Side-chain swaps in a minibinder against a TetR-type protein

The binder covers a largely helical surface on its target, an HTH tetR-type domain-containing protein from the Terrabacteria group. This surface mixes nonpolar side chains with charged and polar ones, and the 79-residue minibinder meets it with its first two helices and their adjoining loops. Every structure and binding outcome described here comes from computation, not experiment.

Target sequence: MAATKHAQAIKNDTKDFITTAMLQLLTKEKLSTLTVSQVCKKAGVSRMAFYRNFDGLEQILYEYYQPKIAAVFDVIRQNSQFSSKFDSLLQFFNTFGDDLLLSIDRGYEPIIQQIFIEEITRFYAADNDEYLTAFMSAGVYAIWQKWLLDGQQKPLKEIMDFLKQFETIKGTIE

Starting binder: MSSERSRRAKENFQRFIELLRKVLAEGKLTEEDADIVIDFLREQIENSRNLEEDFREELLREYEEMVEEYERQKRRRRR

Predicted complex (target, then binder):
Amino acid sequence: MAATKHAQAIKNDTKDFITTAMLQLLTKEKLSTLTVSQVCKKAGVSRMAFYRNFDGLEQILYEYYQPKIAAVFDVIRQNSQFSSKFDSLLQFFNTFGDDLLLSIDRGYEPIIQQIFIEEITRFYAADNDEYLTAFMSAGVYAIWQKWLLDGQQKPLKEIMDFLKQFETIKGTIE
Amino acid sequence: MSSERSRRAKENFQRFIELLRKVLAEGKLTEEDADIVIDFLREQIENSRNLEEDFREELLREYEEMVEEYERQKRRRRR
Repeated sequence: MAATKHAQAIKNDTKDFITTAMLQLLTKEKLSTLTVSQVCKKAGVSRMAFYRNFDGLEQILYEYYQPKIAAVFDVIRQNSQFSSKFDSLLQFFNTFGDDLLLSIDRGYEPIIQQIFIEEITRFYAADNDEYLTAFMSAGVYAIWQKWLLDGQQKPLKEIMDFLKQFETIKGTIE
Repeated sequence: MSSERSRRAKENFQRFIELLRKVLAEGKLTEEDADIVIDFLREQIENSRNLEEDFREELLREYEEMVEEYERQKRRRRR
């Protein structure tokens, strides 16, 4: 029991060292130029220790961001003050857009997109058919991404009003 | 960076801090999930490129007031 608990604690510290090193390197480097060796050297761990914890560099980013983004969505979902799901999602997007912009610049945006679409899908799934949920989830992400890349110039209320028109059009299109 | 974009970013962070304060006060998050969101929010404020430094400093003060209130709430619940 004590040896097993100690071994588990050492493994968790190794994951943290690797993750911290990865994030530090990504402040200056693109994902496409990083290697396992560079991350291990920065983290002060062996390649053997790396592969005990991760299959590759992309898994580091998924395991870092997934619980954080999910917990933020849990906060949003538990708050009954929002009048619509669009308002809740826009609050999230307005607050956390910088990670998306960084991920695009550093070449790991597909990992962030995967997590966001999973959470947006959960947001829409309760009352919608599977294909409509997929359409809305991808569309909401794409509009947010475009708004950020355009420099946030269009007032977010206009984008919200545009999205609400899609809900109205859905109701009238066969 | 435009002054209007920085003002909007500050207001967005302020609204999320207030939302988080209310959710934490309701006790609906595990301590683990609360710690995750609290830490992530700090990272976002510190790293935001849309914020002027004066606004970042003001946000970090408001953030720290929220964290102190949460820590007091946790101590009271354990009693």

Each mutant carries swaps in the binder and is compared with the parent sequence, meaning the best design up to that point.

1. F40R replaces a phenylalanine in helix 2 that rests against target Lys68, Val72 and Phe96. The swap is predicted to impair binding severely. No reliable bound arrangement emerges, probably because arginine removes an aromatic ring from a nonpolar patch and brings positive charge near target Lys68.

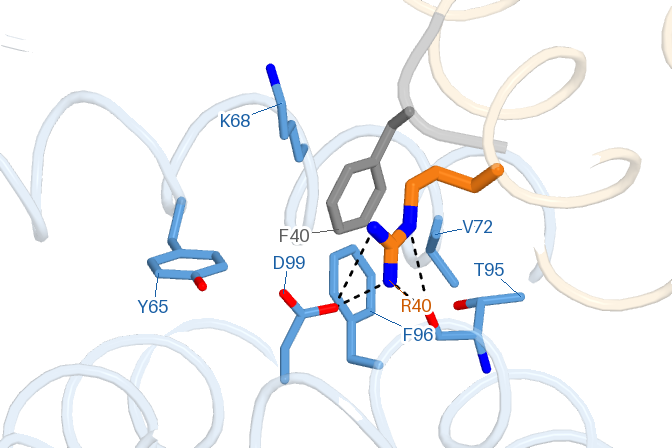
F40R, with the old side chain gray, the new one orange and target residues, including Lys68, Val72 and Phe96, blue. Each close-up shows one of several predicted models, with close polar atoms joined by dashes; the text goes by what most predictions agree on, which may be fewer bonds.

2. F40R/Q44S adds a swap at Gln44 in helix 2, which touches target Phe96 and hydrogen-bonds to target Asp99. The predicted complex is much looser than with the parent sequence. The binder again cannot be placed with confidence, suggesting that serine does not make up for the missing ring.

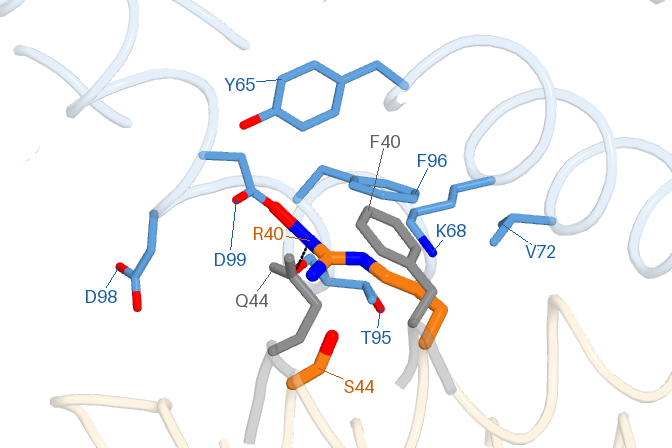
F40R/Q44S near target Lys68, Val72, Phe96 and Asp99.

3. N12L/F40R pairs the arginine with a swap in helix 1, where Asn12 contacts target Asn94 and makes a backbone hydrogen bond to target Gln91. The computed verdict is strongly detrimental. There is no dependable structure to inspect, and since F40R alone does similar harm, the leucine's effect is unknown.

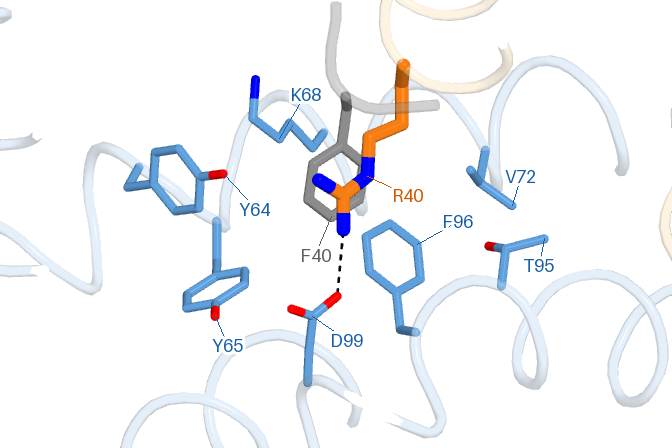
The F40R swap of this mutant, with target Tyr64, Lys68, Val72 and Phe96.

4. S48K changes a loop serine that hydrogen-bonds to target Asp98. For predicted binding, the swap is detrimental. Lysine forms a salt bridge with that aspartate, but binder Phe16 loses target Thr95 and Phe96, and binder Glu43 loses its hydrogen bond to target Tyr64. These losses appear to outweigh the new charge pair.

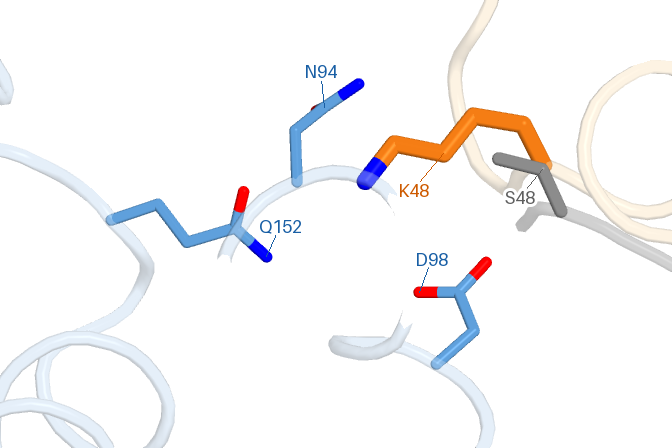
S48K beside target Asn94, Asp98 and Gln152.

5. Q44S, now alone, shortens the helix 2 glutamine that meets target Phe96 and Asp99. Predicted affinity turns out higher, and this mutant becomes the parent sequence. Serine keeps both the packing and the hydrogen bond, while binder Arg49 gains a salt bridge to target Asp105. A smaller side chain doing the same job may let the following loop settle against the target.

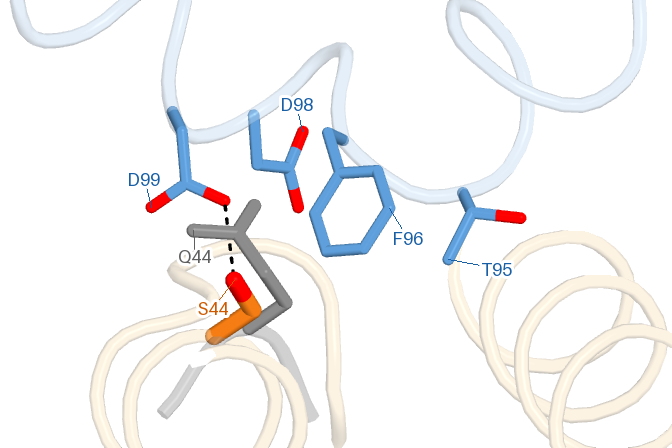
Q44S with target Thr95, Phe96, Asp98 and Asp99.

6. R15E/V37A alters Arg15 in helix 1, which only grazes target Gln91, and Val37 in helix 2, which touches target Ala71, Val72 and Val75. Carrying both swaps, the design is expected to bind more strongly, and both are kept. Binder Glu15 remains peripheral, and Ala37 reaches only target Ala71. Elsewhere, binder Asn12 gains a hydrogen bond to the backbone of target Asn94, and binder Glu43 forms a salt bridge with target Lys68. Less bulk may seat the helices better, although neither swap can be credited separately.

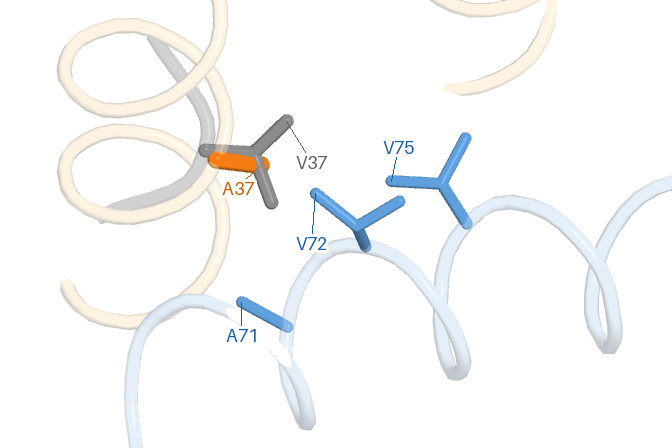
V37A facing target Ala71, Val72 and Val75.

7. S48K returns in the new parent sequence, where the loop serine both packs against and hydrogen-bonds to target Asp98. Here it greatly impairs modelled binding. The salt bridge forms again, and binder Glu15 and Leu19 gain contacts with target Gln91 and Phe82, respectively. However, binder Asn12 loses its hydrogen bond, and binder Phe13 and Phe16 lose target Thr95. In both backgrounds, accommodating lysine seems to disturb the packing of helix 1.

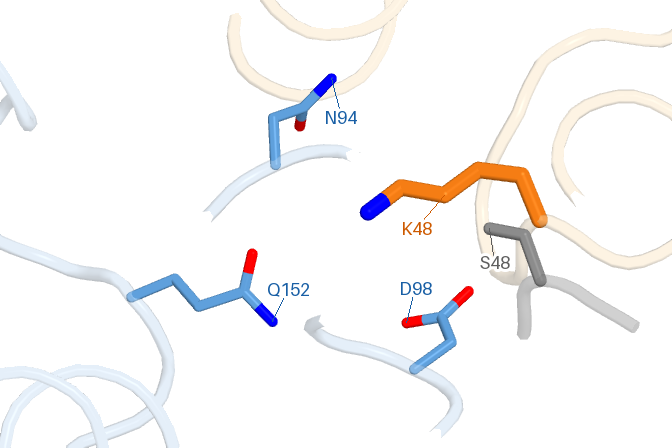
S48K in the updated binder, near target Asn94, Asp98 and Gln152.

8. F40R also recurs, with the ring now lying among target Tyr65, Lys68, Ile69, Val72, Phe96 and Asp99. The modelled complex is far looser than with the parent sequence. Arginine finds no lasting partner, the binder shifts, and its Asn12 and Phe13 lose target Asn94 and Thr95. The ring likely anchors more than its own neighborhood.

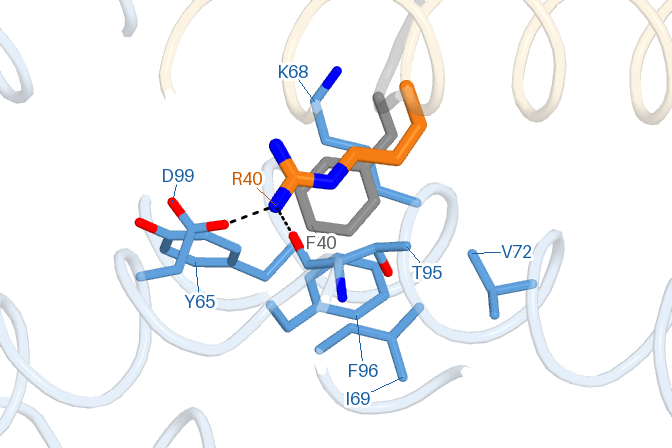
F40R among target Tyr65, Lys68, Ile69, Val72 and Phe96.

9. V23A trims a helix 1 valine that lies against target Val75 and Gln78. The computed effect is highly detrimental. No trustworthy complex results, which suggests that the branched side chain supplies packing that alanine's single methyl group cannot.

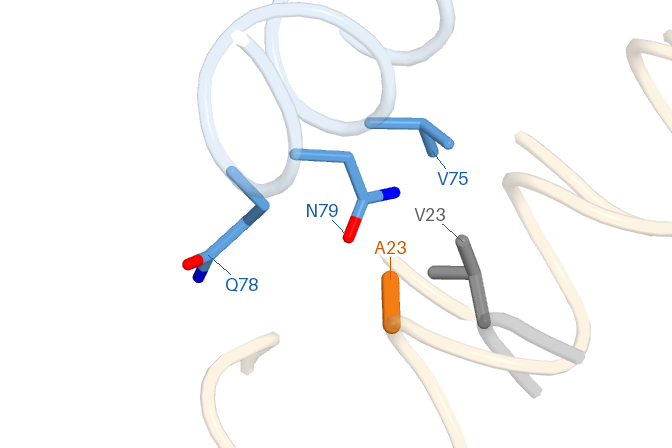
V23A with target Val75, Gln78 and Asn79.

10. F13S/K22T changes two helix 1 residues: Phe13, which leans on target Thr95, and Lys22, which skims target Gln81. For predicted binding, the pair is very damaging. The binder's placement becomes uncertain. Loss of the aromatic ring is the more plausible cause, but neither swap is tested alone.

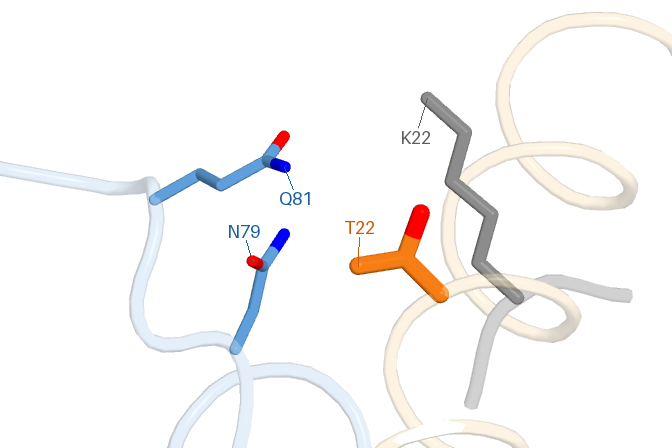
K22T near target Asn79 and Gln81.

11. D33T/E62L replaces Asp33 in helix 2, close to the similarly charged target Asp74, and Glu62 in helix 3, which has no stable target contact. Computed affinity rises, and the pair joins the parent sequence. Binder Thr33 packs against target Ala71 and Asp74, while Leu62 stays out of the interface. Binder Leu29 now reaches target Asp74 and binder Arg8 hydrogen-bonds to the backbone of target Gln152, although binder Phe16 and Leu19 lose target Val75. Relief of charge repulsion is a reasonable explanation, but a contribution from E62L cannot be excluded.

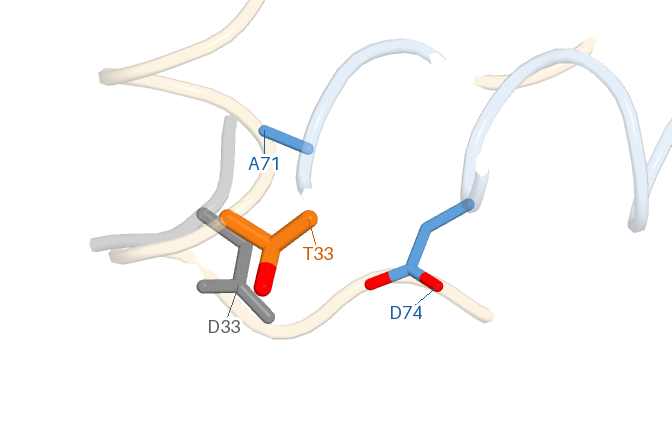
D33T beside target Ala71 and Asp74.

12. A37Q lengthens the helix 2 alanine that touches target Ala71. The mutant is expected to be a much weaker binder than the parent sequence. Glutamine reaches target Val72 and hydrogen-bonds to its backbone, and helix 1 exchanges partners: binder Phe16 trades target Phe96 for Phe92, binder Leu19 trades target Gln91 for Val75 and Phe82, and binder Asn12 loses its hydrogen bond. A long polar side chain probably fits here only by disturbing the rest of the interface.

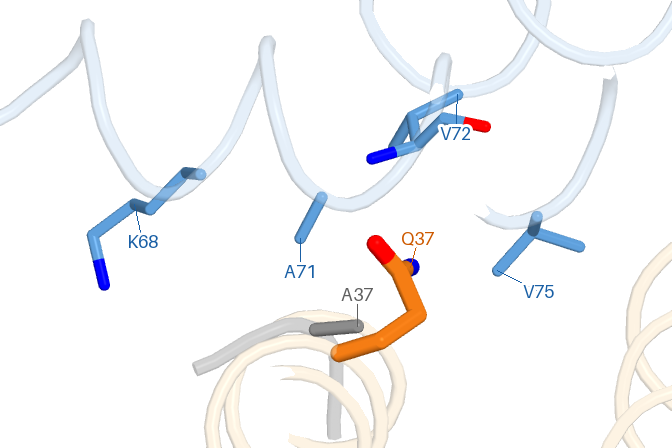
A37Q with target Lys68, Ala71, Val72 and Val75.

13. L19A/R49G shortens Leu19 in helix 1, which contacts target Asn79 and Gln91, and the loop residue Arg49, which pairs with target Asp105 but lies near target Arg106. Together the swaps hardly move predicted binding. Binder Ala19 only brushes the former partners, and Gly49 makes a backbone hydrogen bond to target Asp98. Target Val75 gains binder Phe16 and loses binder Val23, and the hydrogen bond from binder Arg8 disappears. Gains, including reduced repulsion, may offset the losses. The parent sequence stays.

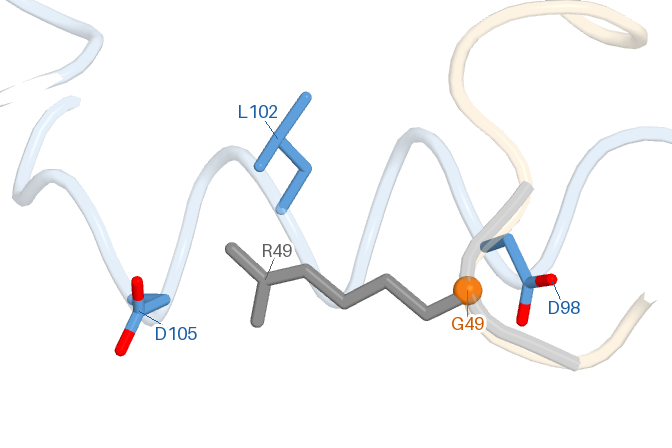
R49G near target Asp98, Leu102 and Asp105.

14. N12L/T33A replaces binder Asn12, hydrogen-bonded to the backbone of target Asn94, and binder Thr33, which sits against target Ala71 and Asp74. The complex is predicted to be far looser. No clear binding mode remains. Leucine's side chain cannot hydrogen-bond and alanine offers less packing surface, so either swap or both could be responsible.

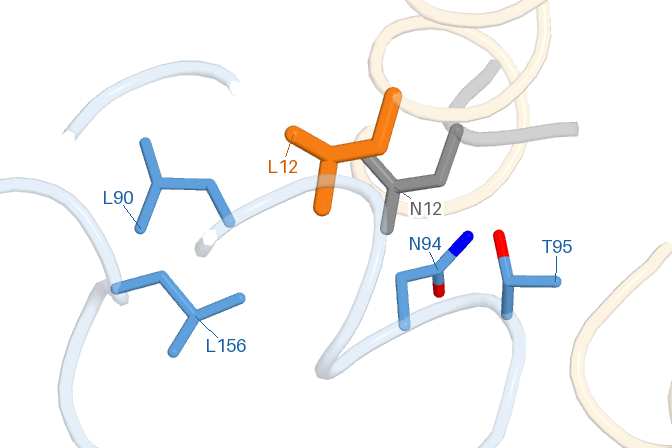
N12L with target Leu90, Asn94, Thr95 and Leu156.

15. R8N changes the helix 1 arginine that hydrogen-bonds to the backbone of target Gln152. The computed effect is essentially inconsequential, and the swap is not kept. Asparagine makes no persistent contact, implying that the original bond, perhaps exposed to water, contributes little.

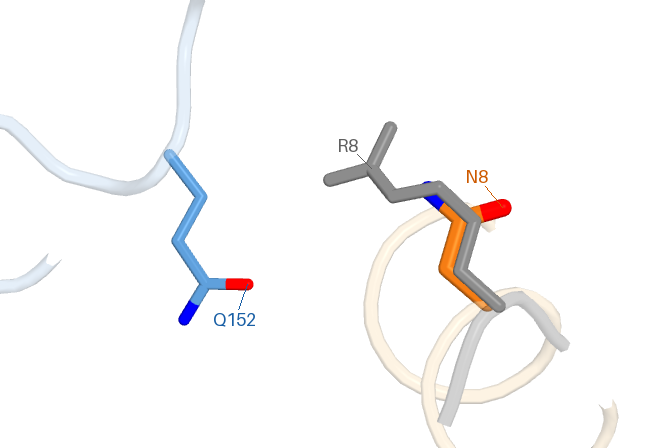
R8N and target Gln152.

16. L20M exchanges a helix 1 leucine that touches target Val75. For modelled binding, the swap is about neutral, and the parent sequence is retained. Methionine keeps the contact, while binder Phe16 trades target Val72 for Ile76. Either nonpolar side chain appears adequate here.

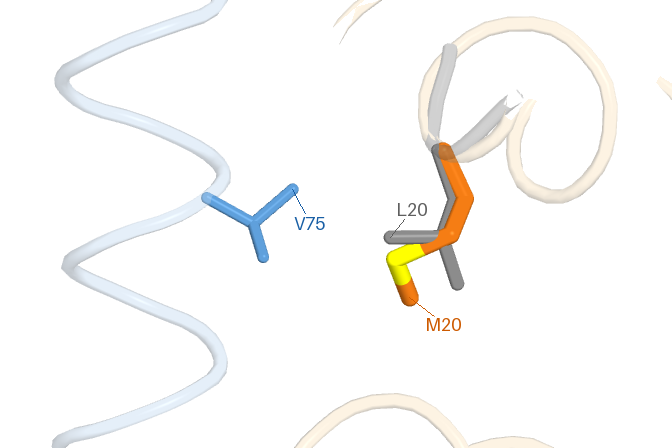
L20M beside target Val75.

17. F16W/R49N alters Phe16 in helix 1, which contacts target Val72, Thr95 and Phe96, and the loop arginine paired with target Asp105. Predicted affinity turns out much lower. Tryptophan also reaches target Ile76 and Gln91, whereas asparagine gives up the salt bridge and scarcely meets target Asp98. The binder shifts, and its Arg8, Leu19 and Ala37 lose contacts. Because removing Arg49 is tolerated in mutant 13, the larger ring is the likelier cause, though it is not tested alone.

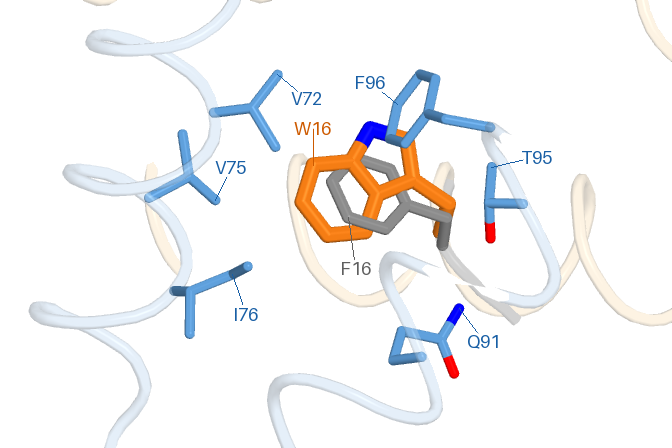
F16W among target Val72, Ile76, Gln91, Thr95 and Phe96.

The best design overall is mutant 11, which carries R15E/D33T/V37A/Q44S/E62L. It is predicted to bind far better than the starting binder, and its interface is modelled with confidence.

Final binder: MSSERSRRAKENFQEFIELLRKVLAEGKLTEETADIAIDFLRESIENSRNLEEDFREELLRLYEEMVEEYERQKRRRRR

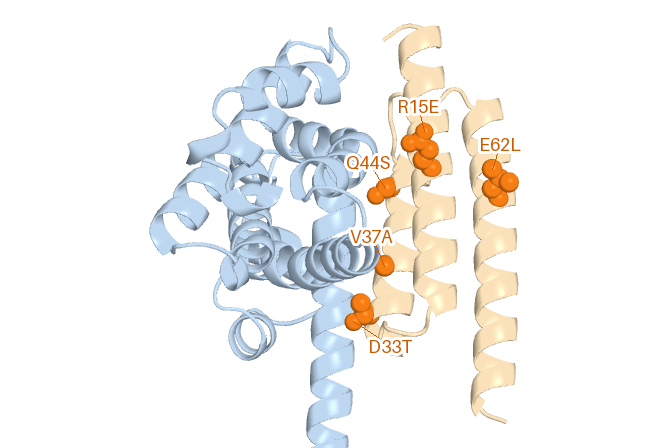
The final complex, with the target pale blue, the binder pale orange and side chains that differ from the start as orange spheres.

The predictions favor a binder that covers target Val72, Val75, Thr95 and Phe96 with nonpolar side chains of the right size. Binder Phe40 and Val23 have the clearest support, while the case for Phe13 and Phe16 rests on paired swaps. Position 20 accepts leucine or methionine.

Around this core, the favored binder has a small alanine at 37, an uncharged threonine at 33 opposite target Asp74, and short hydrogen-bonding serines at 44 and 48 facing target Asp99 and Asp98. The alanine and threonine each arrive with another swap, so their individual value is less certain. The binder also keeps polar links from its Asn12 to target Asn94, its Glu43 to target Tyr64 and Lys68, and its Asn50 to target Asp98. Its Arg8 appears replaceable, as do Leu19 and Arg49 when shortened together.

The predictions disfavor arginine at binder position 40, alanine at 23, glutamine at 37, lysine at 48 and possibly tryptophan at 16. On this surface, they favor preserving the fit of both helices over adding a salt bridge or hydrogen bond that disturbs it.